# Editing a minibinder against a bacterial DUF4258 protein

The target is a bacterial DUF4258 domain-containing protein, and the binder is a helical design of 82 residues.

Target sequence: MKAPKLGRQELLNRVSLALTTGEYRILPHARQRCSERDVSLPDIEVVLEQGHHVPRRDRYDERLFNWSYCFEGQSVDGMPLRVIVAFEGWMLVVTVVRLGGGLEG

Starting binder: SVPITKDQFLDMILDFLYSGDFSALILSEEQFEEGAEAISNLLKEAGASTEEEINAKLREYLKKIPNMSDEEFREFIKKVLQ

This is the structural model for those sequences.
């Protein structure tokens, strides 16, 4: 049976708590993407804190048997970003995508 | 040599689950060998052979390992590698 999808309020509460406590982990491949595209930790945090949830891009990941949740917003310097998070007890940043500037971030 | 840390081992499990490879990990050869052998032994002990069984077992450890102290983690790895 699939893991249950978090409701919007619980999702936002978990994201806010993770940002306040620092209890989150950026996965190795997401860290590599950030390094390649000059996306910093503050950029990710601003998007999660001040951006918006994009429910239509939430997905059940069949490799993980768990849900991922999509947030979009602007980085510190106004760069549009998409940040995908999941929860394995703590918040995981699974993917970071640089939008808008082109086809390749 | 420096043994694999709890955080490094968690990253290894997460990379296995989320990426299916270890190319983004930053580990010494000795740390990688220790972690890879431990993961292999855990799966063998569980009899996990299908992708679904493997992923479920690894997610189980993602819940357990963060609750271990560093000392408990070292004891856990030692037992797994026996």
């Amino acid at each position: 049976m699939k893991a249950p999808k978090l409701g919007r309020q619980e999702l936002l509460n978990r994201v806010s708590l993770a940002l306040t406590t620092g209890e989150y982990r950026i996965l190795p491949h997401a860290r590599q993407r950030c390094s390649e595209r000059d996306v910093s930790l503050p950029d990710i945090e601003v998007v999660l804190e001040q951006g918006h949830h994009v429910p239509r891009r939430d997905r059940y990941d069949e490799r993980l048997f768990n849900w991922s949740y999509c947030f979009e917003g602007q980085s510190v310097d106004g760069m549009p970003l998409r940040v995908i998070v999941a929860f394995e007890g703590w918040m995981l940043v699974v993917t970071v995508v640089r939008l808008g500037g082109g086809l390749e971030g | 040599s420096v043994p694999i840390t709890k955080d490094q081992f968690l990253d290894m499990i997460l990379d296995f689950l989320y990426s299916g490879d270890f190319s983004a990990l930053i580990l010494s050869e000795e740390q990688f060998e220790e972690g890879a052998e431990a993961i292999s032994n855990l799966l063998k002990e569980a009899g996990a052979s299908t992708e679904e069984e493997i992923n479920a077992k690894l997610r189980e450890y993602l819940k357990k390992i963060p609750n271990m102290s560093d000392e408990e983690f070292r004891e856990f790895i030692k037992k797994v590698l026996q």

The binder's first helix lies across target Arg25, Pro28 and Arg31 and sets Leu14 and Tyr18 against a hydrophobic patch formed by target Leu27, Leu64, Leu92 and Val94. The following loop covers target Pro28 and His29, while the third helix runs past target Arg63, Leu64, Glu88 and Trp90.

All structures and outcomes here are computed, not measured, with each edit's effect inferred from how a structure prediction model rates the interface. Each variant is compared with the parent, meaning the best design up to that point. Edits always refer to binder positions.

## N55Y and K63R

In the third helix, binder Asn55 hydrogen-bonds to the backbone of target Arg63, while binder Lys63 has no steady partner. The variant is predicted to bind more tightly and becomes the parent.

Tyr55 packs against target Arg63 and Leu64, and binder Asp15 gains a hydrogen bond to target His29. The binder's new Arg63 makes no lasting contact, so the ring's broader surface is the likelier explanation, though neither edit is isolated.

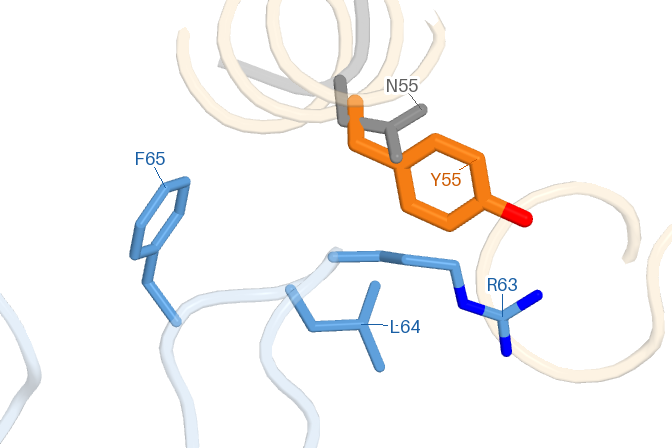
N55Y beside target Arg63, Leu64 and Phe65, with the old side chain gray, the new one orange and target residues blue. These views use one predicted model apiece and draw its polar contacts as dashes; only those that persist from model to model count as bonds in the text.

## S19D and R59Q

Binder Ser19 touches and hydrogen-bonds to target His29. Binder Arg59 bonds to the backbone of target Leu64 and forms a salt bridge with target Glu88. Predicted binding is far weaker, and the parent stays.

The model finds no reliable placement for this variant. Both edits make the binder more negative, but this pair alone cannot show which does the damage.

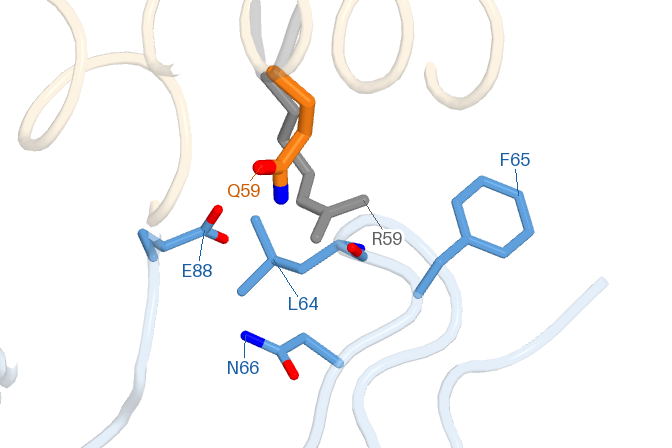
R59Q overlaid on the parent's pose, near target Leu64, Asn66 and Glu88.

## A24G

Binder Ala24, in the loop, rests on target Pro28 and His29. With glycine there, the binder is predicted to bind much more weakly, so the edit is dropped.

No dependable pose emerges. Glycine removes the contacting methyl group and frees the backbone, so the loop probably loses both packing and shape.

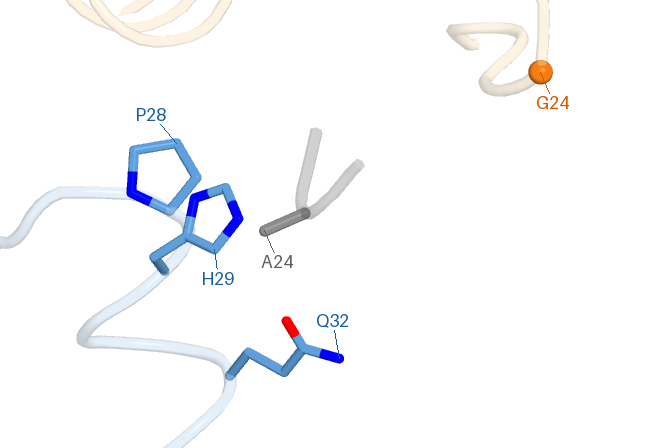
A24G on the parent's pose, with target Pro28, His29 and Gln32.

## L10W and L14I

Binder Leu10 only grazes target Arg25, whereas binder Leu14 sits against target Leu27 and Leu92. The pair is rejected, with far weaker predicted binding.

The binder's position becomes uncertain. Tryptophan may crowd the first helix, or isoleucine's branch near the backbone may fit the patch poorly.

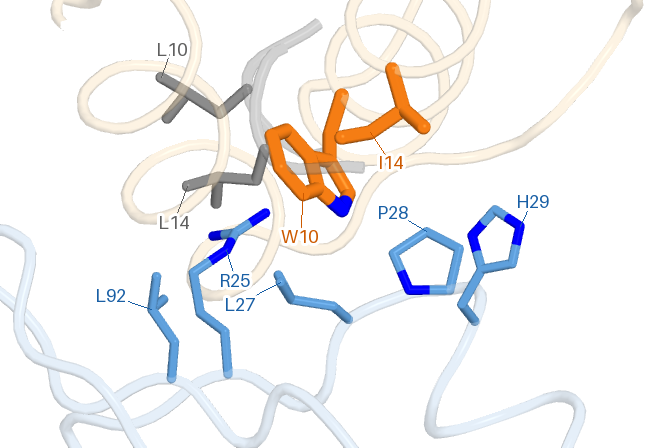
L10W and L14I on the parent's pose, near target Arg25, Leu27 and Leu92.

## Y55L and R59H

Binder Tyr55 covers target Arg63 and Leu64, and binder Arg59 spans target Leu64 and Glu88. This variant is expected to bind much more weakly and is set aside.

There is no trustworthy pose to inspect. Leucine lacks tyrosine's flat face, and histidine may not reach the same polar partners, so either could be responsible.

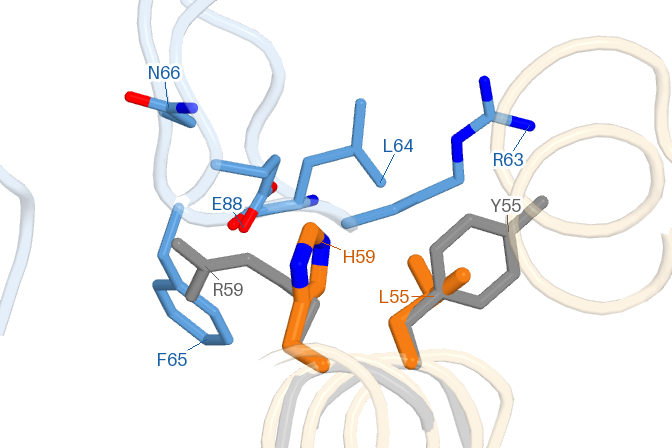
Y55L and R59H on the parent's pose, beside target Arg63, Leu64 and Glu88.

## D15S

Binder Asp15 lies against target Pro28 and hydrogen-bonds to target His29. Serine gives tighter predicted binding and is carried forward.

Ser15 hardly reaches Pro28, but binder Asp7 and Leu14 now pack on target Arg25, and binder Tyr55 hydrogen-bonds to target Arg63. A smaller, neutral side chain may let the helix settle better, outweighing the lost bond.

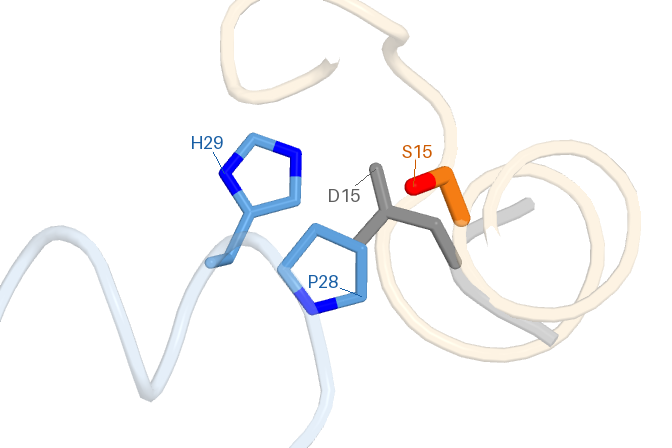
D15S next to target Pro28 and His29.

## D7N

Binder Asp7 meets target Arg25 through packing, a backbone hydrogen bond and a salt bridge. Predicted binding is essentially unchanged, and the parent is retained.

Asn7 keeps the packing and backbone bond and replaces the salt bridge with a hydrogen bond. The charge therefore seems dispensable here.

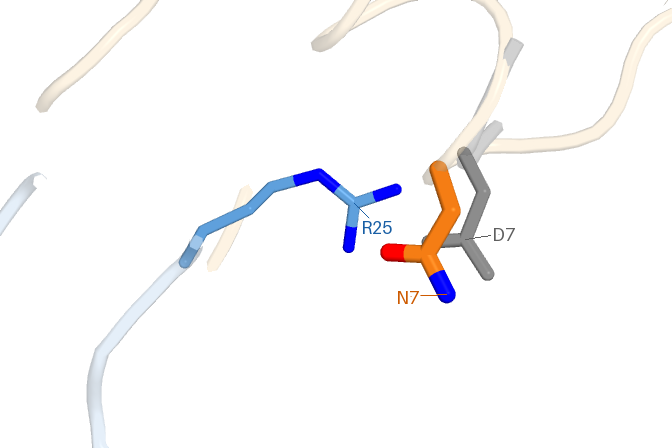
D7N beside target Arg25.

## D11H

Binder Asp11 forms salt bridges with target Arg25 and Arg31 and touches target Pro28. The histidine variant is predicted to bind far more weakly and is discarded.

The model cannot dock it convincingly. A compact carboxylate suits a site between arginines, and a bulkier, mostly neutral ring presumably cannot substitute.

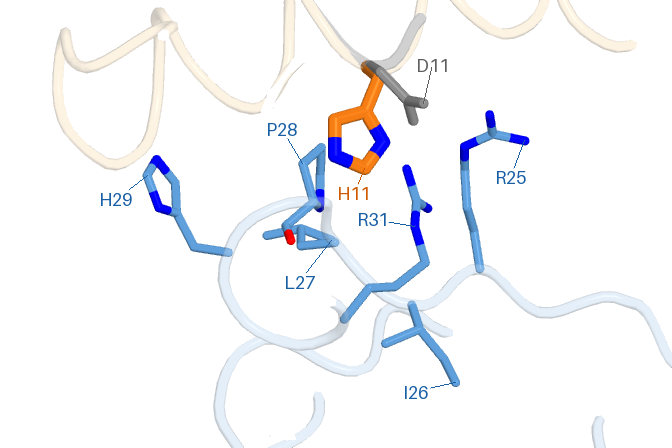
D11H on the parent's pose, among target Arg25, Pro28 and Arg31.

## Y18N and Y55D

Binder Tyr18 contacts target Leu27, Leu64, Leu92 and Val94 and hydrogen-bonds to target Glu88. Binder Tyr55 lies on target Arg63 and Leu64. Replacing both greatly weakens predicted binding, so the tyrosines stay.

No clear pose survives. Small polar side chains probably leave the hydrophobic surface uncovered, although the loss cannot be divided between the edits.

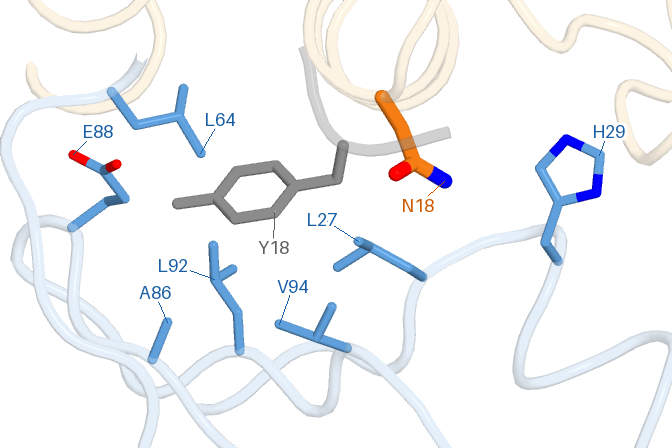
Y18N on the parent's pose, facing target Leu27, Leu64, Glu88, Leu92 and Val94.

## D11Q and P66S

Binder Asp11 pairs with target Arg25 and Arg31, and binder Pro66 leans on target Trp90. The model predicts much weaker binding, and neither edit is kept.

Ser66 still touches Trp90 and Gln11 still touches target Pro28, but position 11's salt bridges vanish. Binder Asp7 and Leu14 also stop packing on Arg25. Together with D11H, this points to the missing charge, without clearing P66S.

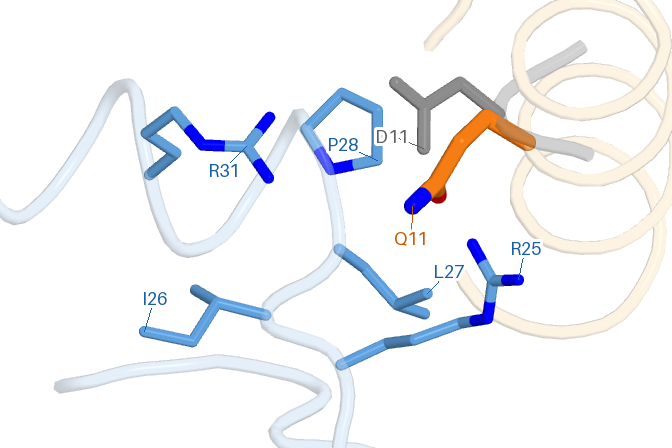
D11Q near target Arg25, Pro28 and Arg31.

## R59Q

Binder Arg59 packs on target Leu64 and Glu88, bonding to the former's backbone and the latter's charged side chain. This time glutamine is introduced alone. It is predicted to bind more tightly and joins the parent.

Gln59 preserves the backbone bond and hydrogen-bonds to Glu88, while binder Arg63 gains contact with target Gly89. The shorter amide apparently satisfies the same partners with a better fit. That makes S19D the main suspect in the earlier pair, although the parent then lacked D15S.

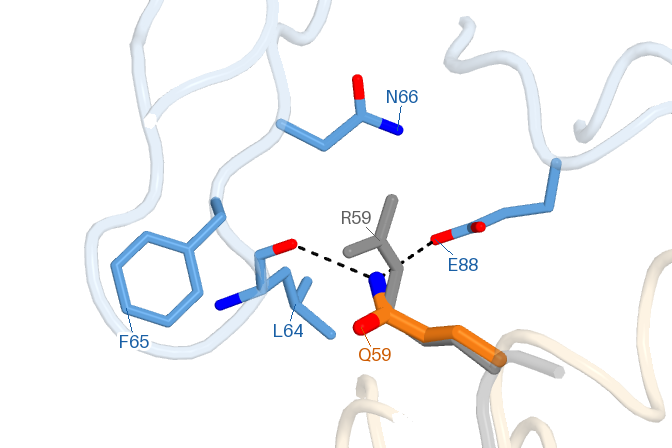
R59Q beside target Leu64, Asn66 and Glu88.

## S19K and R63N

Binder Ser19 touches target His29. Binder Arg63 now lies along target Glu88 and Gly89, forming a salt bridge with the glutamate. Far weaker binding is predicted, leaving the parent in place.

Lys19 still touches His29, but Asn63 retains only a hydrogen bond to Gly89's backbone. The lost salt bridge may matter, as may a long, charged side chain at position 19.

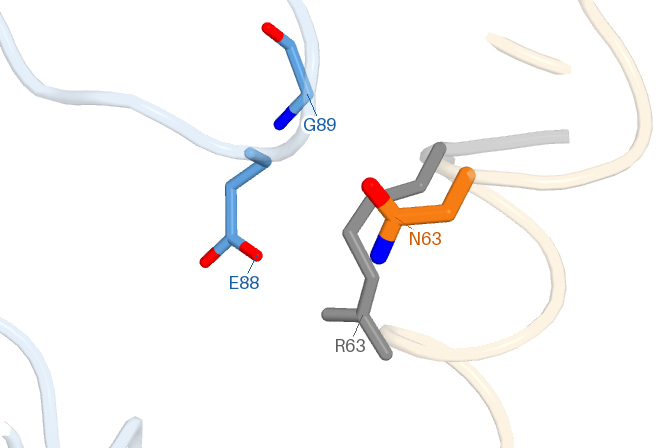
R63N next to target Glu88 and Gly89.

## N67W

Binder Asn67 just brushes target Trp90. Tryptophan here is predicted to bind much more weakly and is not adopted.

The variant has no well-defined pose. The slight original contact does not explain so large a loss, though the bulky ring may simply not fit.

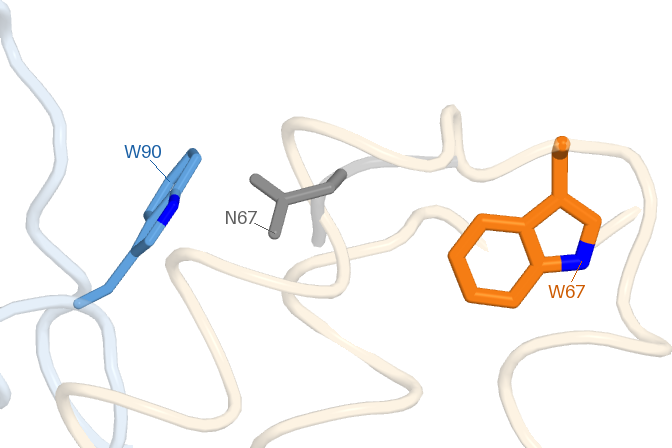
N67W on the parent's pose, near target Trp90.

## L25V and R63Q

Binder Leu25 rests on target Pro28, and binder Arg63 pairs with target Glu88 and touches target Gly89. The variant is predicted to bind more weakly, so the parent stands.

Val25 keeps its Pro28 contact, though binder Ala24 loses touch with target Gln32. Gln63 bonds only to Glu88's backbone. As with R63N, losing the salt bridge is a plausible cause, but again a second edit clouds the comparison.

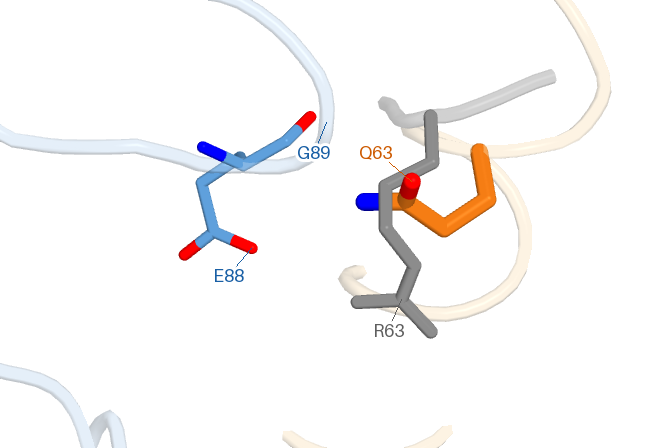
R63Q beside target Glu88 and Gly89.

## L14H and Q59M

Binder Leu14 packs against target Arg25, Leu27 and Leu92, while binder Gln59 hydrogen-bonds to target Glu88 and the backbone of target Leu64. Predicted binding weakens sharply, and both edits are dropped.

His14 keeps the same neighbors but puts a polar ring against leucines. Met59 packs on Leu64 and Glu88 without the hydrogen bonds. Either mismatch could explain the loss, since touching a residue does not mean suiting it.

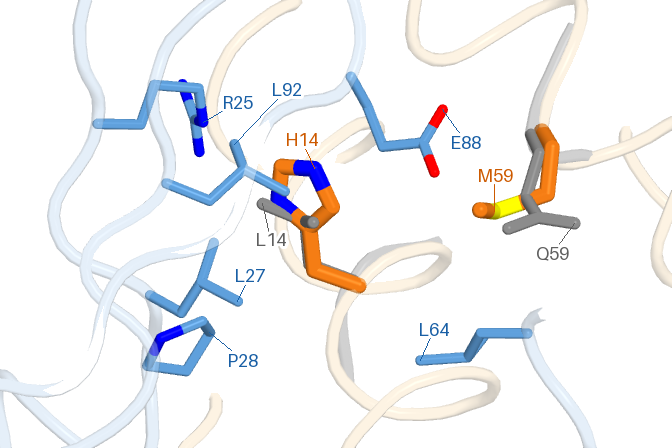
L14H and Q59M with target Arg25, Leu27, Leu64, Glu88 and Leu92.

## A56R and R74Q

Neither binder Ala56, in the third helix, nor binder Arg74, in the fourth, makes steady contact with the target. The variant is predicted to bind more tightly and takes over as parent.

Arg56 reaches the backbone of target Arg63 with a hydrogen bond, while Gln74 stays out of the interface. The new bond is the likelier source of the gain, though R74Q is not tested separately.

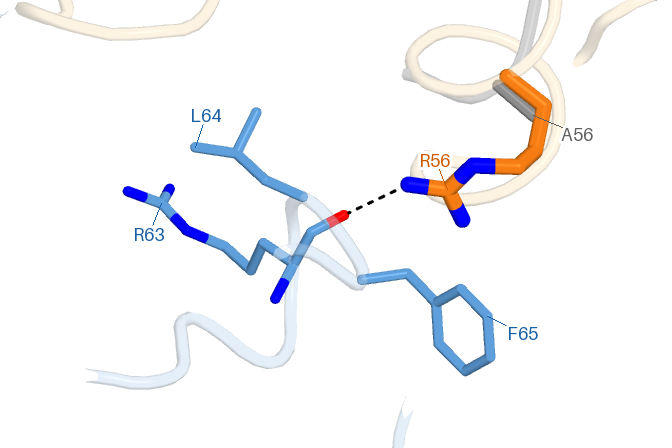
A56R near target Arg63, Leu64 and Phe65.

## R56Q

Binder Arg56 donates a hydrogen bond to the backbone of target Arg63. With glutamine, predicted binding is weaker, so arginine remains.

Gln56 loses that bond and only skims target Phe65. This single edit supports a role for Arg56, probably through its longer reach.

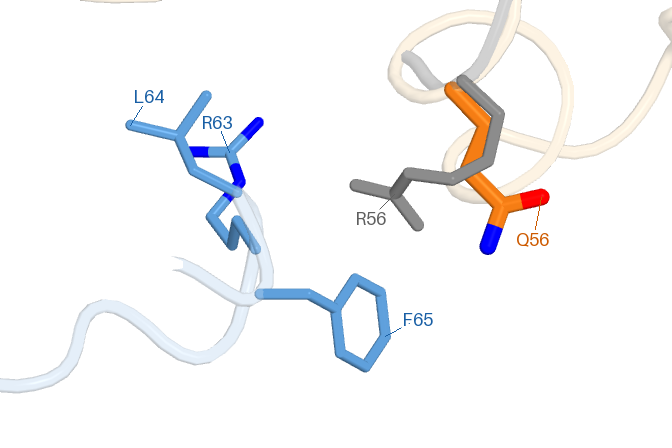
R56Q near target Arg63, Leu64 and Phe65.

## D7W and N67Q

Binder Asp7 bonds to and packs on target Arg25, and binder Asn67 lightly touches target Trp90. The variant is predicted to bind about as tightly as the parent, which is kept.

Trp7 packs on Arg25 and Trp90, and Gln67 has no steady partner. Binder Leu62 gains a backbone bond to Trp90, while binder Leu10 and Leu14 lose contact with Arg25. Gains and losses may roughly cancel.

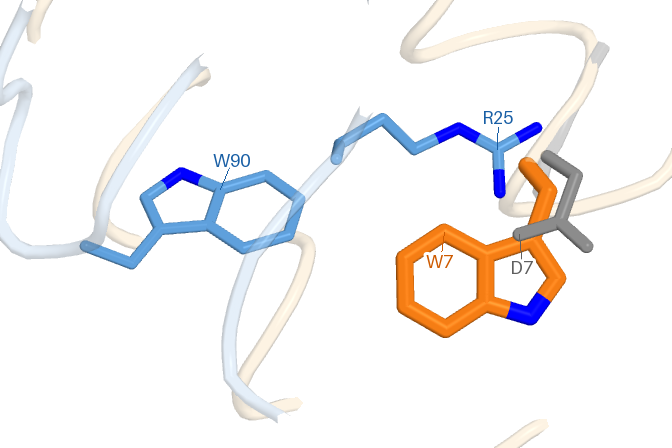
D7W beside target Arg25 and Trp90.

## D21N and A24R

In the binder's loop, Asp21 hydrogen-bonds to target His29, and Ala24 nestles against target Pro28, His29 and Gln32. This pair is predicted to bind far more weakly and is rejected.

Neither new residue holds a contact, and binder Ser23 touches Pro28 instead. The loop seems to shift, perhaps because arginine is too large or because Asn21 fails to hold His29.

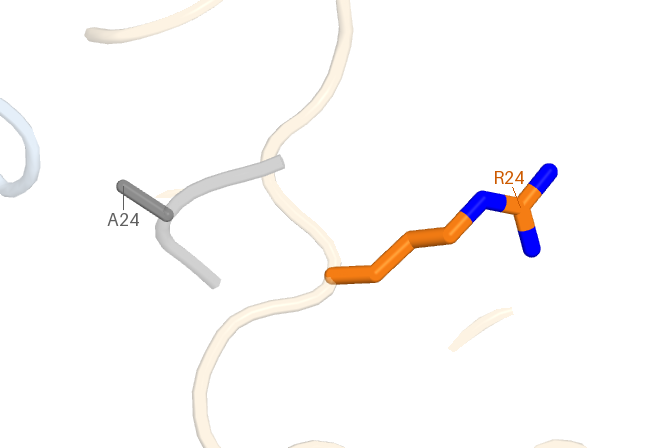
A24R, with the parent overlaid on the variant's pose and no target residue close enough to draw.

## The resulting design

The best design carries D15S, N55Y, A56R, R59Q, K63R and R74Q. Its interface is confidently modelled, and it is predicted to bind far more tightly than the starting binder.

Final binder: SVPITKDQFLDMILSFLYSGDFSALILSEEQFEEGAEAISNLLKEAGASTEEEIYRKLQEYLRKIPNMSDEEFQEFIKKVLQ

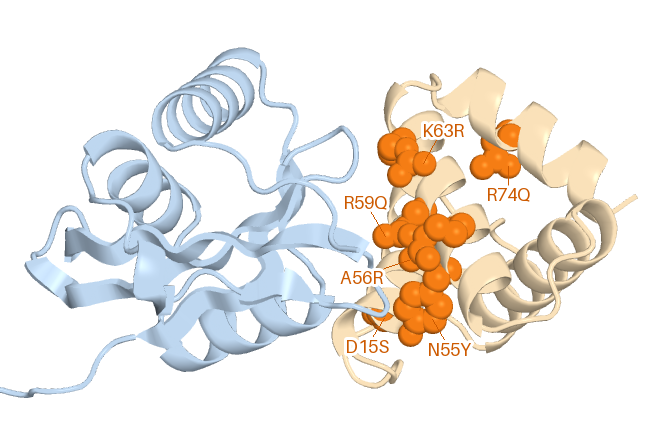
The final complex, with the target pale blue, the binder pale orange and changed side chains as orange spheres.

## What this target wants

On the binder's first helix, the predictions favor aspartate at 11 between target Arg25 and Arg31, with Leu14 and Tyr18 covering the target's leucine-rich patch. Near target Pro28 and His29, they favor small side chains, namely binder Ser15, Ser19 and Ala24, with binder Asp21 bonding to the histidine.

On the third helix, they favor tyrosine at 55 over target Arg63 and Leu64, arginine at 56 to reach the target backbone, and glutamine at 59 and arginine at 63 to engage target Glu88. Support for binder positions 14, 18, 19, 21, 55 and 63 comes only from paired edits, so it is less certain.

Binder position 7 appears tolerant. The predictions argue against removing the charge at 11, putting glycine at 24 or tryptophan at 67 and, more tentatively, placing charges at 19, bulk at 24 or polar replacements at 14 and 18.